# Substitutions in an antibody Fv directed at protein Q58102

The target is the protein with UniProt accession Q58102: LMDVHVLFSGGKDSSLSAVILKKLGYNPHLITINFGVIPSYKLAEETAKILGFKHKVITLDRKIVEKAADMIIEHKYPGPAIQYVHKTVLEILADEYSILADGTRRDDRVPKLSYSEIQSLEMRKNIQYITPLMGFGYKTLRHLASEFFILEEIKSGTKLSSDYEAEIRHILKERGESPEKYFPEHKQTRVVGLKKEI

The starting Fv, numbered sequentially along each chain, is: VH: EVQLVESGGGLVKPGGSLRLSCAASGFTFSDYYMSWVRQTPEKRLEWVAYISSSGSTIYFPDSVQGRFTISRDNAKNSLYLQMNSLRAEDTAVYYCAREPWYDSEYFDYWGQGTTVTVSS VL: DIVMTQTPLSLSVTPGQPASISCKSSQSLLHYEGKTYLNWYLQKPGQSPQLLIYEVSNRFSGVPDRFSGSGSGTDFTLKISRVEAEDVGVYYCMQSIQLPYTFGGGTKVEIK

Predicted starting complex, target first:
Amino acid sequence: LMDVHVLFSGGKDSSLSAVILKKLGYNPHLITINFGVIPSYKLAEETAKILGFKHKVITLDRKIVEKAADMIIEHKYPGPAIQYVHKTVLEILADEYSILADGTRRDDRVPKLSYSEIQSLEMRKNIQYITPLMGFGYKTLRHLASEFFILEEIKSGTKLSSDYEAEIRHILKERGESPEKYFPEHKQTRVVGLKKEI
Amino acid sequence: EVQLVESGGGLVKPGGSLRLSCAASGFTFSDYYMSWVRQTPEKRLEWVAYISSSGSTIYFPDSVQGRFTISRDNAKNSLYLQMNSLRAEDTAVYYCAREPWYDSEYFDYWGQGTTVTVSS
Amino acid sequence: DIVMTQTPLSLSVTPGQPASISCKSSQSLLHYEGKTYLNWYLQKPGQSPQLLIYEVSNRFSGVPDRFSGSGSGTDFTLKISRVEAEDVGVYYCMQSIQLPYTFGGGTKVEIK
């Protein structure tokens, strides 16, 4: 079995990626990134237990999300900042792990590496970067997720969220900004149960 | 094939209560998020309640917060809206609406509606 | 709350002619992950609303190709290339980028 390290938020997409990789014969190890701002990883820990995969939290330098907050304030739009954080996380993890994966989908814009960015990362770091959901359209992903998961929705940016957004929102508040100016209160999903064994 | 049938509407005095039901068939009810959406006599549409597939996550707009309760019974394929402390402005046709649960933020199927009239 | 403004309030259209409906939001409906959360519904006389178009431009199953949606950011358009008698009713846009979900005030389409 080849080990694969999966960037994991506890949401539907990163969970489905882990399940698909398991079904393909990989041994998934789930990684949730934290930047030491708030304990945003706790729901991802719960979801990892539900899925039955090994999981760890890796704390990276807070300066990464401080810079992301700087970018948001300057550009008045969070997309470039989220992309910067994700790419930086992948670069750092690529120094330690030879097979990386995440929940990037075909219809995502951000965070999403272009073909040339993927090629550059793989060649420079001598790794494989796998995006298991890229080959599936919406109907197929919905069907697959419905076979495995029980989902619940939460508002984005709560401390219960394990994505990069939660800690960036917190830094914006510390700086006297209103995070809602940049991040809509959008519903997000997390996996709260299984319908069948993986 | 997908069917949503509301019932329980009627005439009620201000301050009164009503319980609406929505019977679902033709799909796996427990896989879907559900909402209630109302249509006023002026034909304006207003979202008024949301419940997640398991029933554990619930949202309301400020206009009904504290007065309305939403619930579901997945074993009976049923959605409920308990409306308390009713006001004249709650007069509307109430629809149950289905939201696909995966990466979907729209109402793909609506029921036929049940009419609630709040008047003295 | 995001305010959704539709124009015109009503249209009278000769059968077979095009129709165009505008929807404007008080703030961007583009999420930074790339989706734009703008949907269109039709309520025919005596019926409940039905989904026509989701996420700006995607026709829902069974919706004729004479319906098309376009737009970005805060400005959106629904077009009917050739209006038919069955297209009469009230058209609503809806944003779903954030709670509470909000609808436009509606555009009534009638046949001359």
């Amino acid at each position: 079995l080849m080990d694969v390290h999966v960037l994991f938020s506890g949401g539907k997409d990163s969970s489905l990626s882990a399940v698909i990789l398991k079904k393909l014969g990989y041994n998934p190890h789930l990684i949730t990134i934290n930047f030491g701002v708030i304990p945003s990883y706790k729901l991802a820990e719960e979801t990892a237990k539900i899925l039955g995969f090994k999981h760890k939290v890796i704390t990276l330098d807070r300066k990464i999300v401080e810079k992301a907050a700087d970018m948001i304030i300057e550009h008045k739009y969070p997309g470039p900042a989220i992309q910067y954080v994700h790419k930086t996380v992948l670069e750092i993890l690529a120094d330690e792990y030879s097979i990386l994966a995440d929940g990037t989908r075909r219809d995502d814009r951000v965070p999403k590496l272009s073909y040339s960015e993927i090629q550059s990362l793989e060649m420079r770091k001598n790794i494989q970067y796998i995006t298991p959901l890229m080959g599936f359209g919406y109907k197929t992903l919905r069907h697959l997720a419905s076979e495995f998961f029980i989902l619940e929705e939460i508002k984005s940016g709560t401390k219960l969220s394990s994505d990069y957004e939660a800690e960036i929102r917190h830094i914006l508040k510390e700086r006297g900004e209103s995070p809602e100016k940049y991040f809509p209160e959008h519903k997000q999903t997390r996996v709260v149960g299984l319908k069948k064994e993986i | 094939e997908v069917q949503l049938v509301e019932s329980g509407g009627g005439l009620v005095k201000p301050g009164g209560s009503l319980r609406l039901s929505c019977a679902a068939s033709g799909f796996t009810f427990s896989d879907y998020y559900m909402s209630w959406v109302r249509q006023t006599p002026e034909k304006r549409l207003e979202w008024v309640a949301y419940i997640s597939s398991s029933g554990s996550t619930i949202y309301f707009p400020d206009s009904v917060q504290g007065r309305f309760t939403i619930s579901r019974d997945n074993a009976k394929n049923s959605l409920y809206l308990q409306m308390n402390s009713l006001r004249a402005e709650d007069t509307a046709v109430y629809y149950c609406a289905r939201e696909p649960w995966y990466d979907s933020e729209y109402f793909d199927y609506w029921g036929q509606g049940t009419t609630v009239t709040v008047s003295s | 709350d995001i305010v959704m403004t539709q124009t015109p309030l009503s249209l009278s259209v000769t059968p077979g002619q095009p129709a165009s409906i505008s929807c404007k939001s008080s703030q961007s409906l583009l999420h930074y992950e790339g989706k734009t959360y703008l949907n269109w519904y039709l309520q025919k006389p005596g019926q409940s609303p039905q989904l026509l178009i989701y996420e700006v431009s995607n026709r829902f199953s069974g919706v004729p190709d004479r319906f098309s949606g376009s737009g970005s950011g805060t400005d959106f358009t629904l077009k009917i290339s050739r209006v038919e008698a069955e297209d009469v009713g009230v058209y609503y846009c809806m944003q779903s980028i954030q709670l509470p979900y909000t609808f436009g005030g509606g555009t009534k389409v009638e046949i001359k």

All structures and effects on binding described here are computed predictions, and none has been measured.

## Step 1

Heavy-chain Glu99→Asp and Pro100→Leu, with light-chain Leu99→Trp, leave predicted binding as poor as before. Neither the starting design nor this CDR-H3 and CDR-L3 variant can be placed reliably on the target, so there are no contacts to compare. The starting design remains the reference, the best design so far.

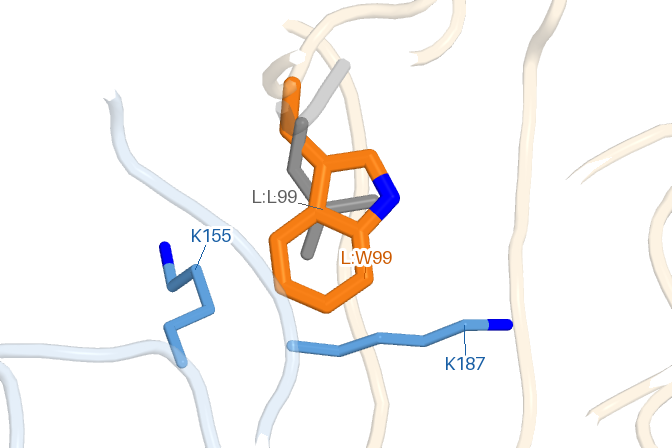
Light-chain Leu99→Trp, with the old side chain in gray, the new one in orange, and target Lys155 and Lys187 in blue. Here and below, any dashes link polar atoms that lie close in one sampled model; the text goes by what most predictions agree on, which may be fewer bonds.

## Step 2

Heavy-chain Tyr102→Phe has no predicted effect. Removing this CDR-H3 hydroxyl leaves the binding mode unresolved, and the reference stays.

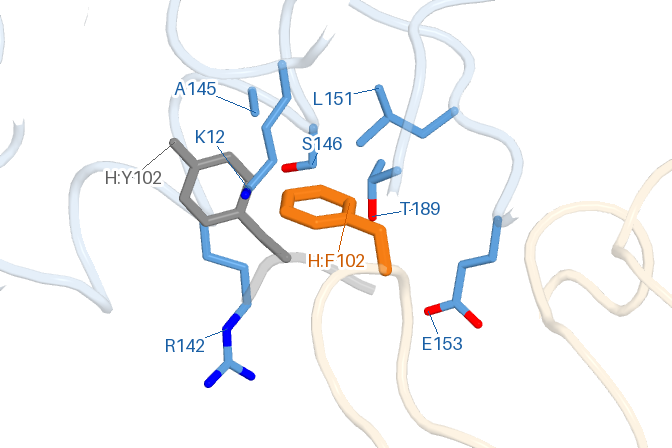
Heavy-chain Tyr102→Phe among target residues including Lys12, Arg142, Ala145 and Leu151.

## Step 3

Light-chain Leu99→Trp, on its own, is expected to enhance affinity and is carried forward. The Fv now takes a defined position, with the indole against target Lys155 and Lys187. A broad ring plausibly covers the aliphatic stems of these lysines better than leucine can. Since step 1 includes the same substitution, one or both of its heavy-chain changes appear to cancel the benefit.

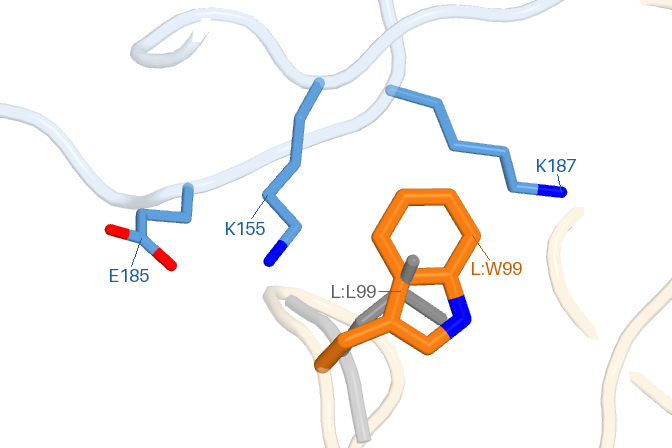
Light-chain Leu99→Trp beside target Lys155, Glu185 and Lys187.

## Step 4

For light-chain Asn58→Glu, the predicted effect is negative, and the reference is retained. This CDR-L2 asparagine has no persistent contact with the target, yet with glutamate the placement of the Fv becomes uncertain. The contacts do not explain why.

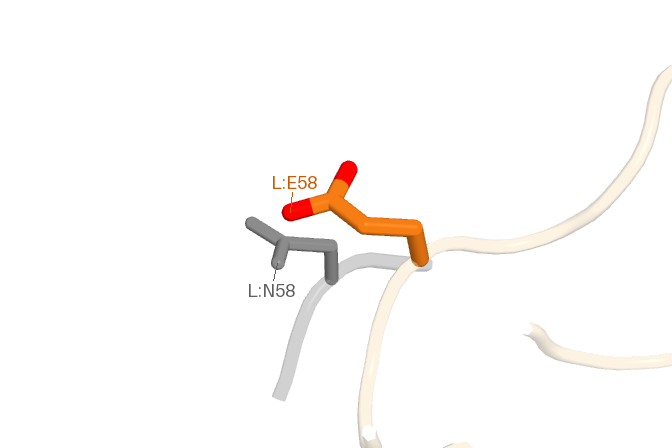
Light-chain Asn58→Glu, with no target residue near enough to be drawn.

## Step 5

Heavy-chain Ser104→Asp with light-chain Trp99→Phe leaves predicted affinity about the same, and neither is kept. Aspartate preserves the serine's hydrogen bond to target Tyr138, rests against that residue and adds a salt bridge to target Arg142. Phenylalanine still meets target Lys187 and forms a main-chain hydrogen bond with Glu185, but lacks the tryptophan's contact with Lys155. A gain at one site may offset a loss at the other, or both changes may be nearly neutral.

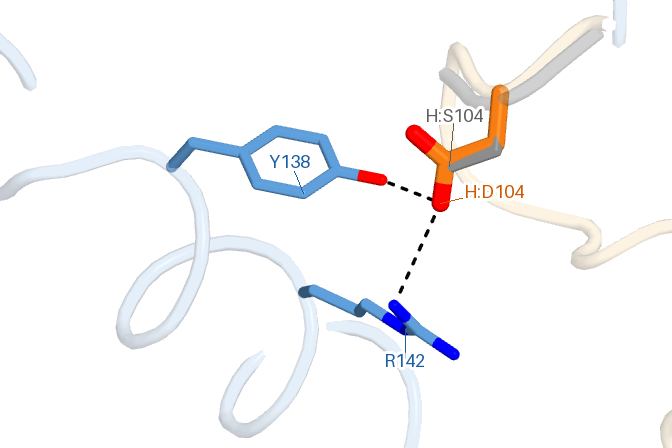
Heavy-chain Ser104→Asp beside target Tyr138 and Arg142.

## Step 6

Heavy-chain Asp31→Glu and Ser52→Thr are together expected to hurt, and are discarded. In the reference, Asp31 of CDR-H1 forms a salt bridge with target Lys195, while Ser52 of CDR-H2 has no lasting partner. The variant has no dependable binding mode. Each substitution adds just one carbon, and either could be responsible.

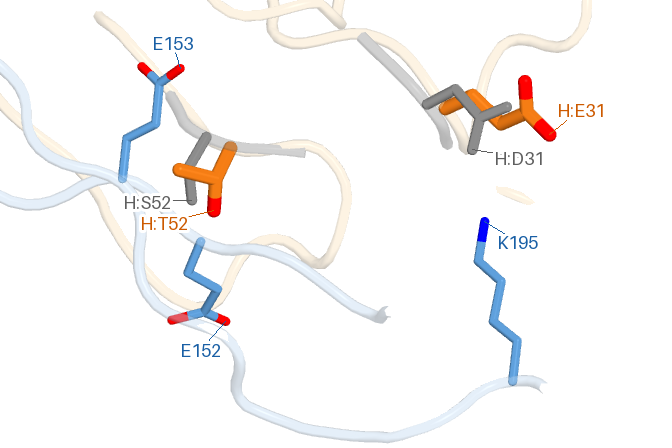
Heavy-chain Ser52→Thr and Asp31→Glu with target Glu152, Glu153 and Lys195.

## Step 7

With heavy-chain Ser53→Thr and light-chain Glu33→Gln and Trp99→Leu, predicted binding is weaker, so the reference stands. Beforehand, Ser53 grazes target Leu151, Glu33 pairs its backbone with that of target Arg109 and Val110, and Trp99 lies against target Lys155 and Lys187. Afterwards the Fv cannot be positioned reliably. Undoing step 3 is a likely cause, although the other substitutions may contribute.

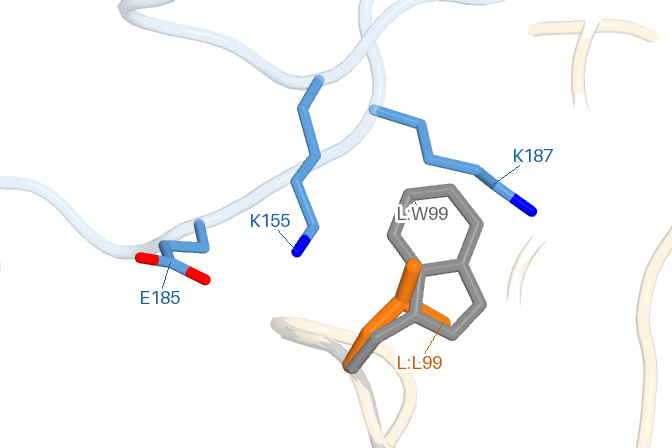
Light-chain Trp99→Leu beside target Lys155, Glu185 and Lys187.

## Step 8

Heavy-chain Asp103→Glu and Ser104→Asp have a positive predicted effect, and both enter the reference. Glu103 keeps the salt bridges to target Lys12 and Arg105 and the contact with Tyr138, and now also lies along Lys12, though close to the like charge of target Asp13. Asp104 again supplements the hydrogen bond to target Tyr138 with packing and a salt bridge to Arg142. Acidic side chains thus appear to suit this basic patch.

Elsewhere, heavy-chain Trp101 gains contact with target Arg142, and light-chain Gln98 with target Pro184. Heavy-chain Asp31 loses its salt bridge to target Lys195, and heavy-chain Tyr102 its hydrogen bond to target Asp13.

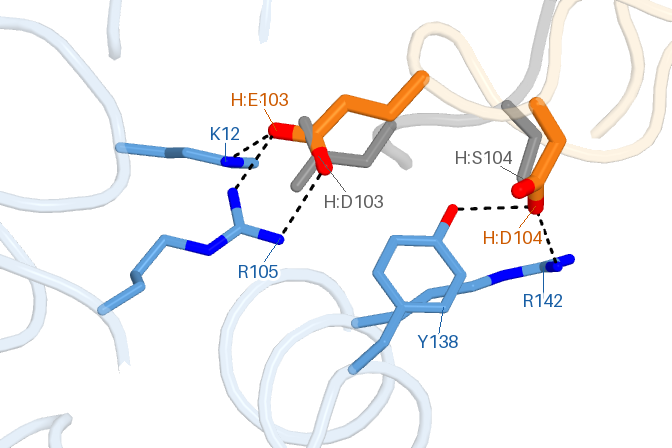
Heavy-chain Asp103→Glu and Ser104→Asp with target Lys12, Arg105, Tyr138 and Arg142.

## Step 9

Heavy-chain Asp104→Ser with light-chain Trp99→Leu is expected to reduce affinity and is not adopted. Serine still hydrogen-bonds to target Tyr138 but gives up the packing there and the salt bridge to Arg142. Whereas the tryptophan meets target Lys187 and bonds to the Glu185 backbone, leucine only brushes Glu185. Heavy-chain Glu105 also stops packing against Lys187. Losses at either site could account for the result.

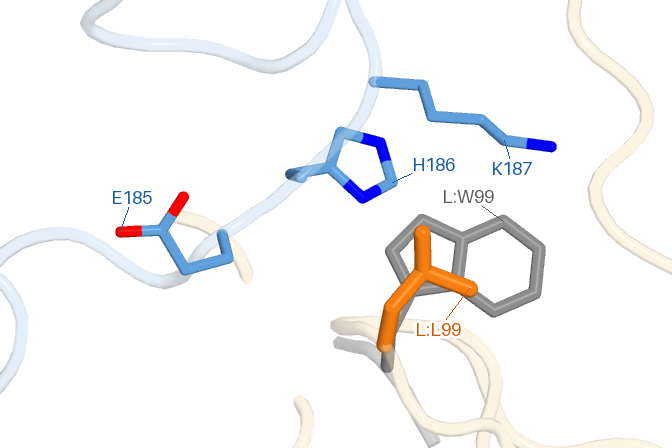
Light-chain Trp99→Leu beside target Glu185, His186 and Lys187.

## Step 10

After heavy-chain Tyr50→Trp and Tyr102→Phe, predicted binding is stronger, and this variant becomes the reference. Tyr50 hydrogen-bonds to target Glu153 and Lys187; tryptophan instead rests against both, while heavy-chain Tyr33 picks up a hydrogen bond to Glu153.

Tyr102 hydrogen-bonds to target Lys12 and contacts Lys12, Leu151 and Thr189. Phenylalanine stays against Lys12 but shifts onto the target's helical residues Tyr138, Leu141, Arg142 and Ala145. Losing the hydroxyl may let the ring settle on this partly nonpolar surface, though the benefit cannot be assigned to either substitution alone.

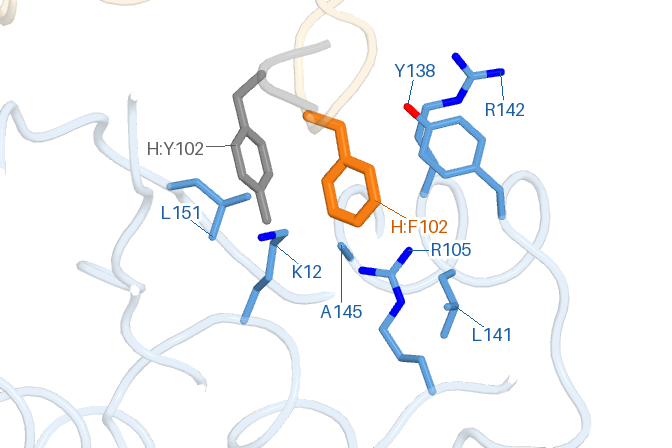
Heavy-chain Tyr102→Phe among target residues including Lys12, Tyr138, Leu141, Arg142 and Ala145.

## Step 11

Heavy-chain Trp50→Tyr and Phe102→Tyr, with light-chain Lys35→Asn, are expected to reduce affinity greatly, and the reference is unchanged. The aromatic packing of step 10 gives way to an unresolved binding mode. This variant differs from the well-placed step 8 design only by Asn35, which implicates that CDR-L1 substitution beyond the two reversions. Lys35 has no stable target partner, so its role may be indirect.

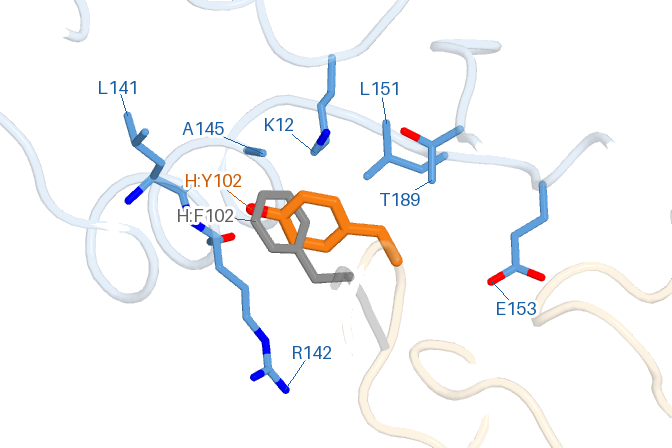
Heavy-chain Phe102→Tyr among target residues including Lys12, Leu141, Arg142 and Ala145.

## Step 12

Light-chain Leu30→Glu makes little difference to predicted binding and is not retained. Leucine only skims target Tyr77 and Arg109, and glutamate skims Arg109 without forming a salt bridge, suggesting a tolerant edge position. The heavy chain gains polar contacts with target Glu152 and Lys159 and loses a hydrogen bond to the Glu153 backbone, with no evident net benefit.

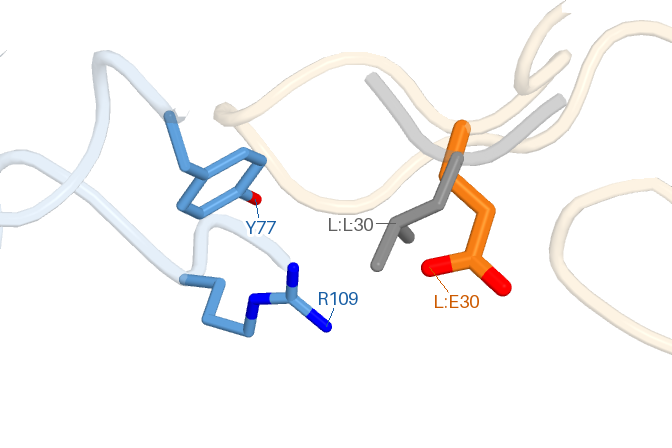
Light-chain Leu30→Glu beside target Tyr77 and Arg109.

## Step 13

Heavy-chain Trp50→Tyr and Ser53→Thr, with light-chain Glu33→Gln, are expected to hurt, and none is kept. Tyr50 recovers its hydrogen bonds to target Glu153 and Lys187, but heavy-chain Tyr33 loses its hold on Glu153, and heavy-chain Phe102 leaves target Tyr138. Thr53 gains only a glancing contact with target Leu151, and Gln33 preserves the backbone bond to target Arg109. Position 50 is therefore a plausible, though unisolated, cause.

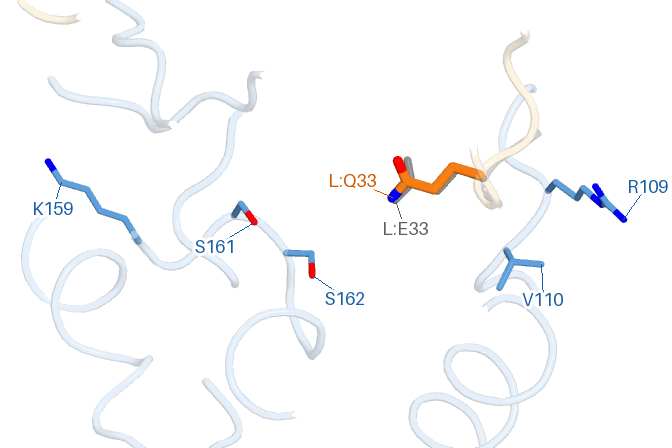
Light-chain Glu33→Gln among target residues including Arg109, Val110 and Lys159.

## Step 14

For heavy-chain Ser54→Arg with light-chain Trp99→Leu, the predicted effect is negative, so the reference holds. Arginine reaches target Ile150, where serine has no regular partner. Leucine touches target Lys187 but lacks the tryptophan's backbone bond to Glu185. Despite new CDR-H2 contacts, heavy-chain Trp101 loses target Ser146, and Phe102 loses target Tyr138 and Leu141. The result fits the earlier returns to leucine, although arginine may share the responsibility.

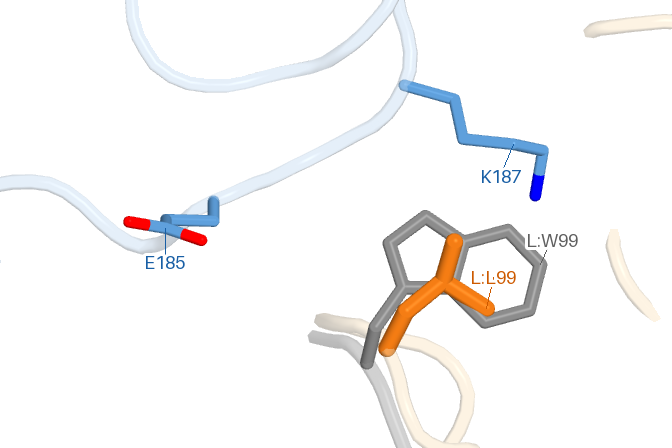
Light-chain Trp99→Leu beside target Glu185 and Lys187.

## Step 15

Light-chain Lys35→Arg is predicted to be roughly neutral and is not carried forward. Neither residue engages the target consistently. Nearby, light-chain Tyr32 gains packing against target Glu165 and Tyr37 loses its hydrogen bond to target His186, while target Lys187 trades a salt bridge with heavy-chain Glu99 for a bond to the Phe102 backbone. Alongside step 11, this suggests that a long, basic side chain suits position 35.

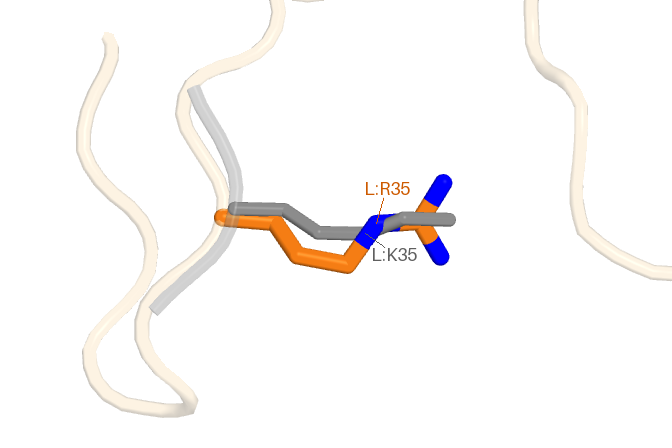
Light-chain Lys35→Arg, with no target residue near enough to be drawn.

## The final design and the target's preferences

The best design overall is that of step 10: VH: EVQLVESGGGLVKPGGSLRLSCAASGFTFSDYYMSWVRQTPEKRLEWVAWISSSGSTIYFPDSVQGRFTISRDNAKNSLYLQMNSLRAEDTAVYYCAREPWFEDEYFDYWGQGTTVTVSS VL: DIVMTQTPLSLSVTPGQPASISCKSSQSLLHYEGKTYLNWYLQKPGQSPQLLIYEVSNRFSGVPDRFSGSGSGTDFTLKISRVEAEDVGVYYCMQSIQWPYTFGGGTKVEIK

It carries heavy-chain Tyr50→Trp, Tyr102→Phe, Asp103→Glu and Ser104→Asp, and light-chain Leu99→Trp. Its predicted binding is far stronger than that of the starting design, and its interface is modelled with moderate confidence.

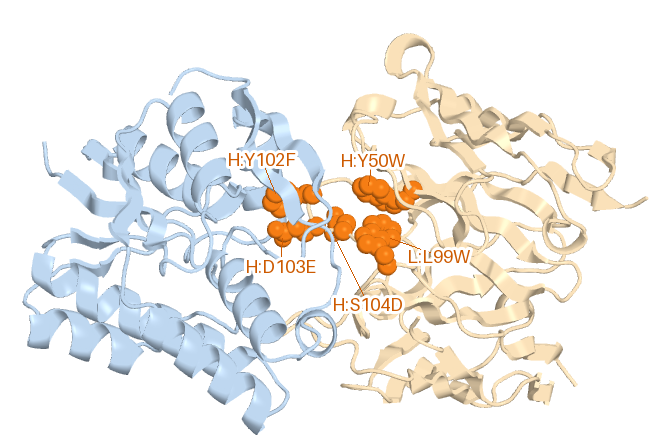
The final complex, with the target in pale blue, the Fv in pale orange and the side chains that differ from the start as orange spheres.

The predictions favor a CDR-H3 that is both acidic and aromatic. Heavy-chain Glu103 pairs with target Lys12 and Arg105, Asp104 with target Arg142, and Glu99 and Glu105 with target Lys187. Heavy-chain Trp101 and Phe102 cover the helical surface around target Ala145, and the favored combination joins Phe102 with heavy-chain Trp50, which meets target Glu153 and Lys187 alongside heavy-chain Tyr33.

In the light chain, they favor an aromatic residue at position 99, near target Glu185, where tryptophan has the clearest support. Light-chain Tyr32, Tyr37, Ile97 and Gln98 engage the target loop from Phe183 to His186, although no alternatives are tested there.

The predictions argue against leucine at light-chain 99, asparagine at light-chain 35 and glutamate at light-chain 58. They also disfavor the heavy-chain pairs Asp99 with Leu100, and Glu31 with Thr52. As light-chain positions 35 and 58 suggest, a residue without direct target contacts is not necessarily free to change.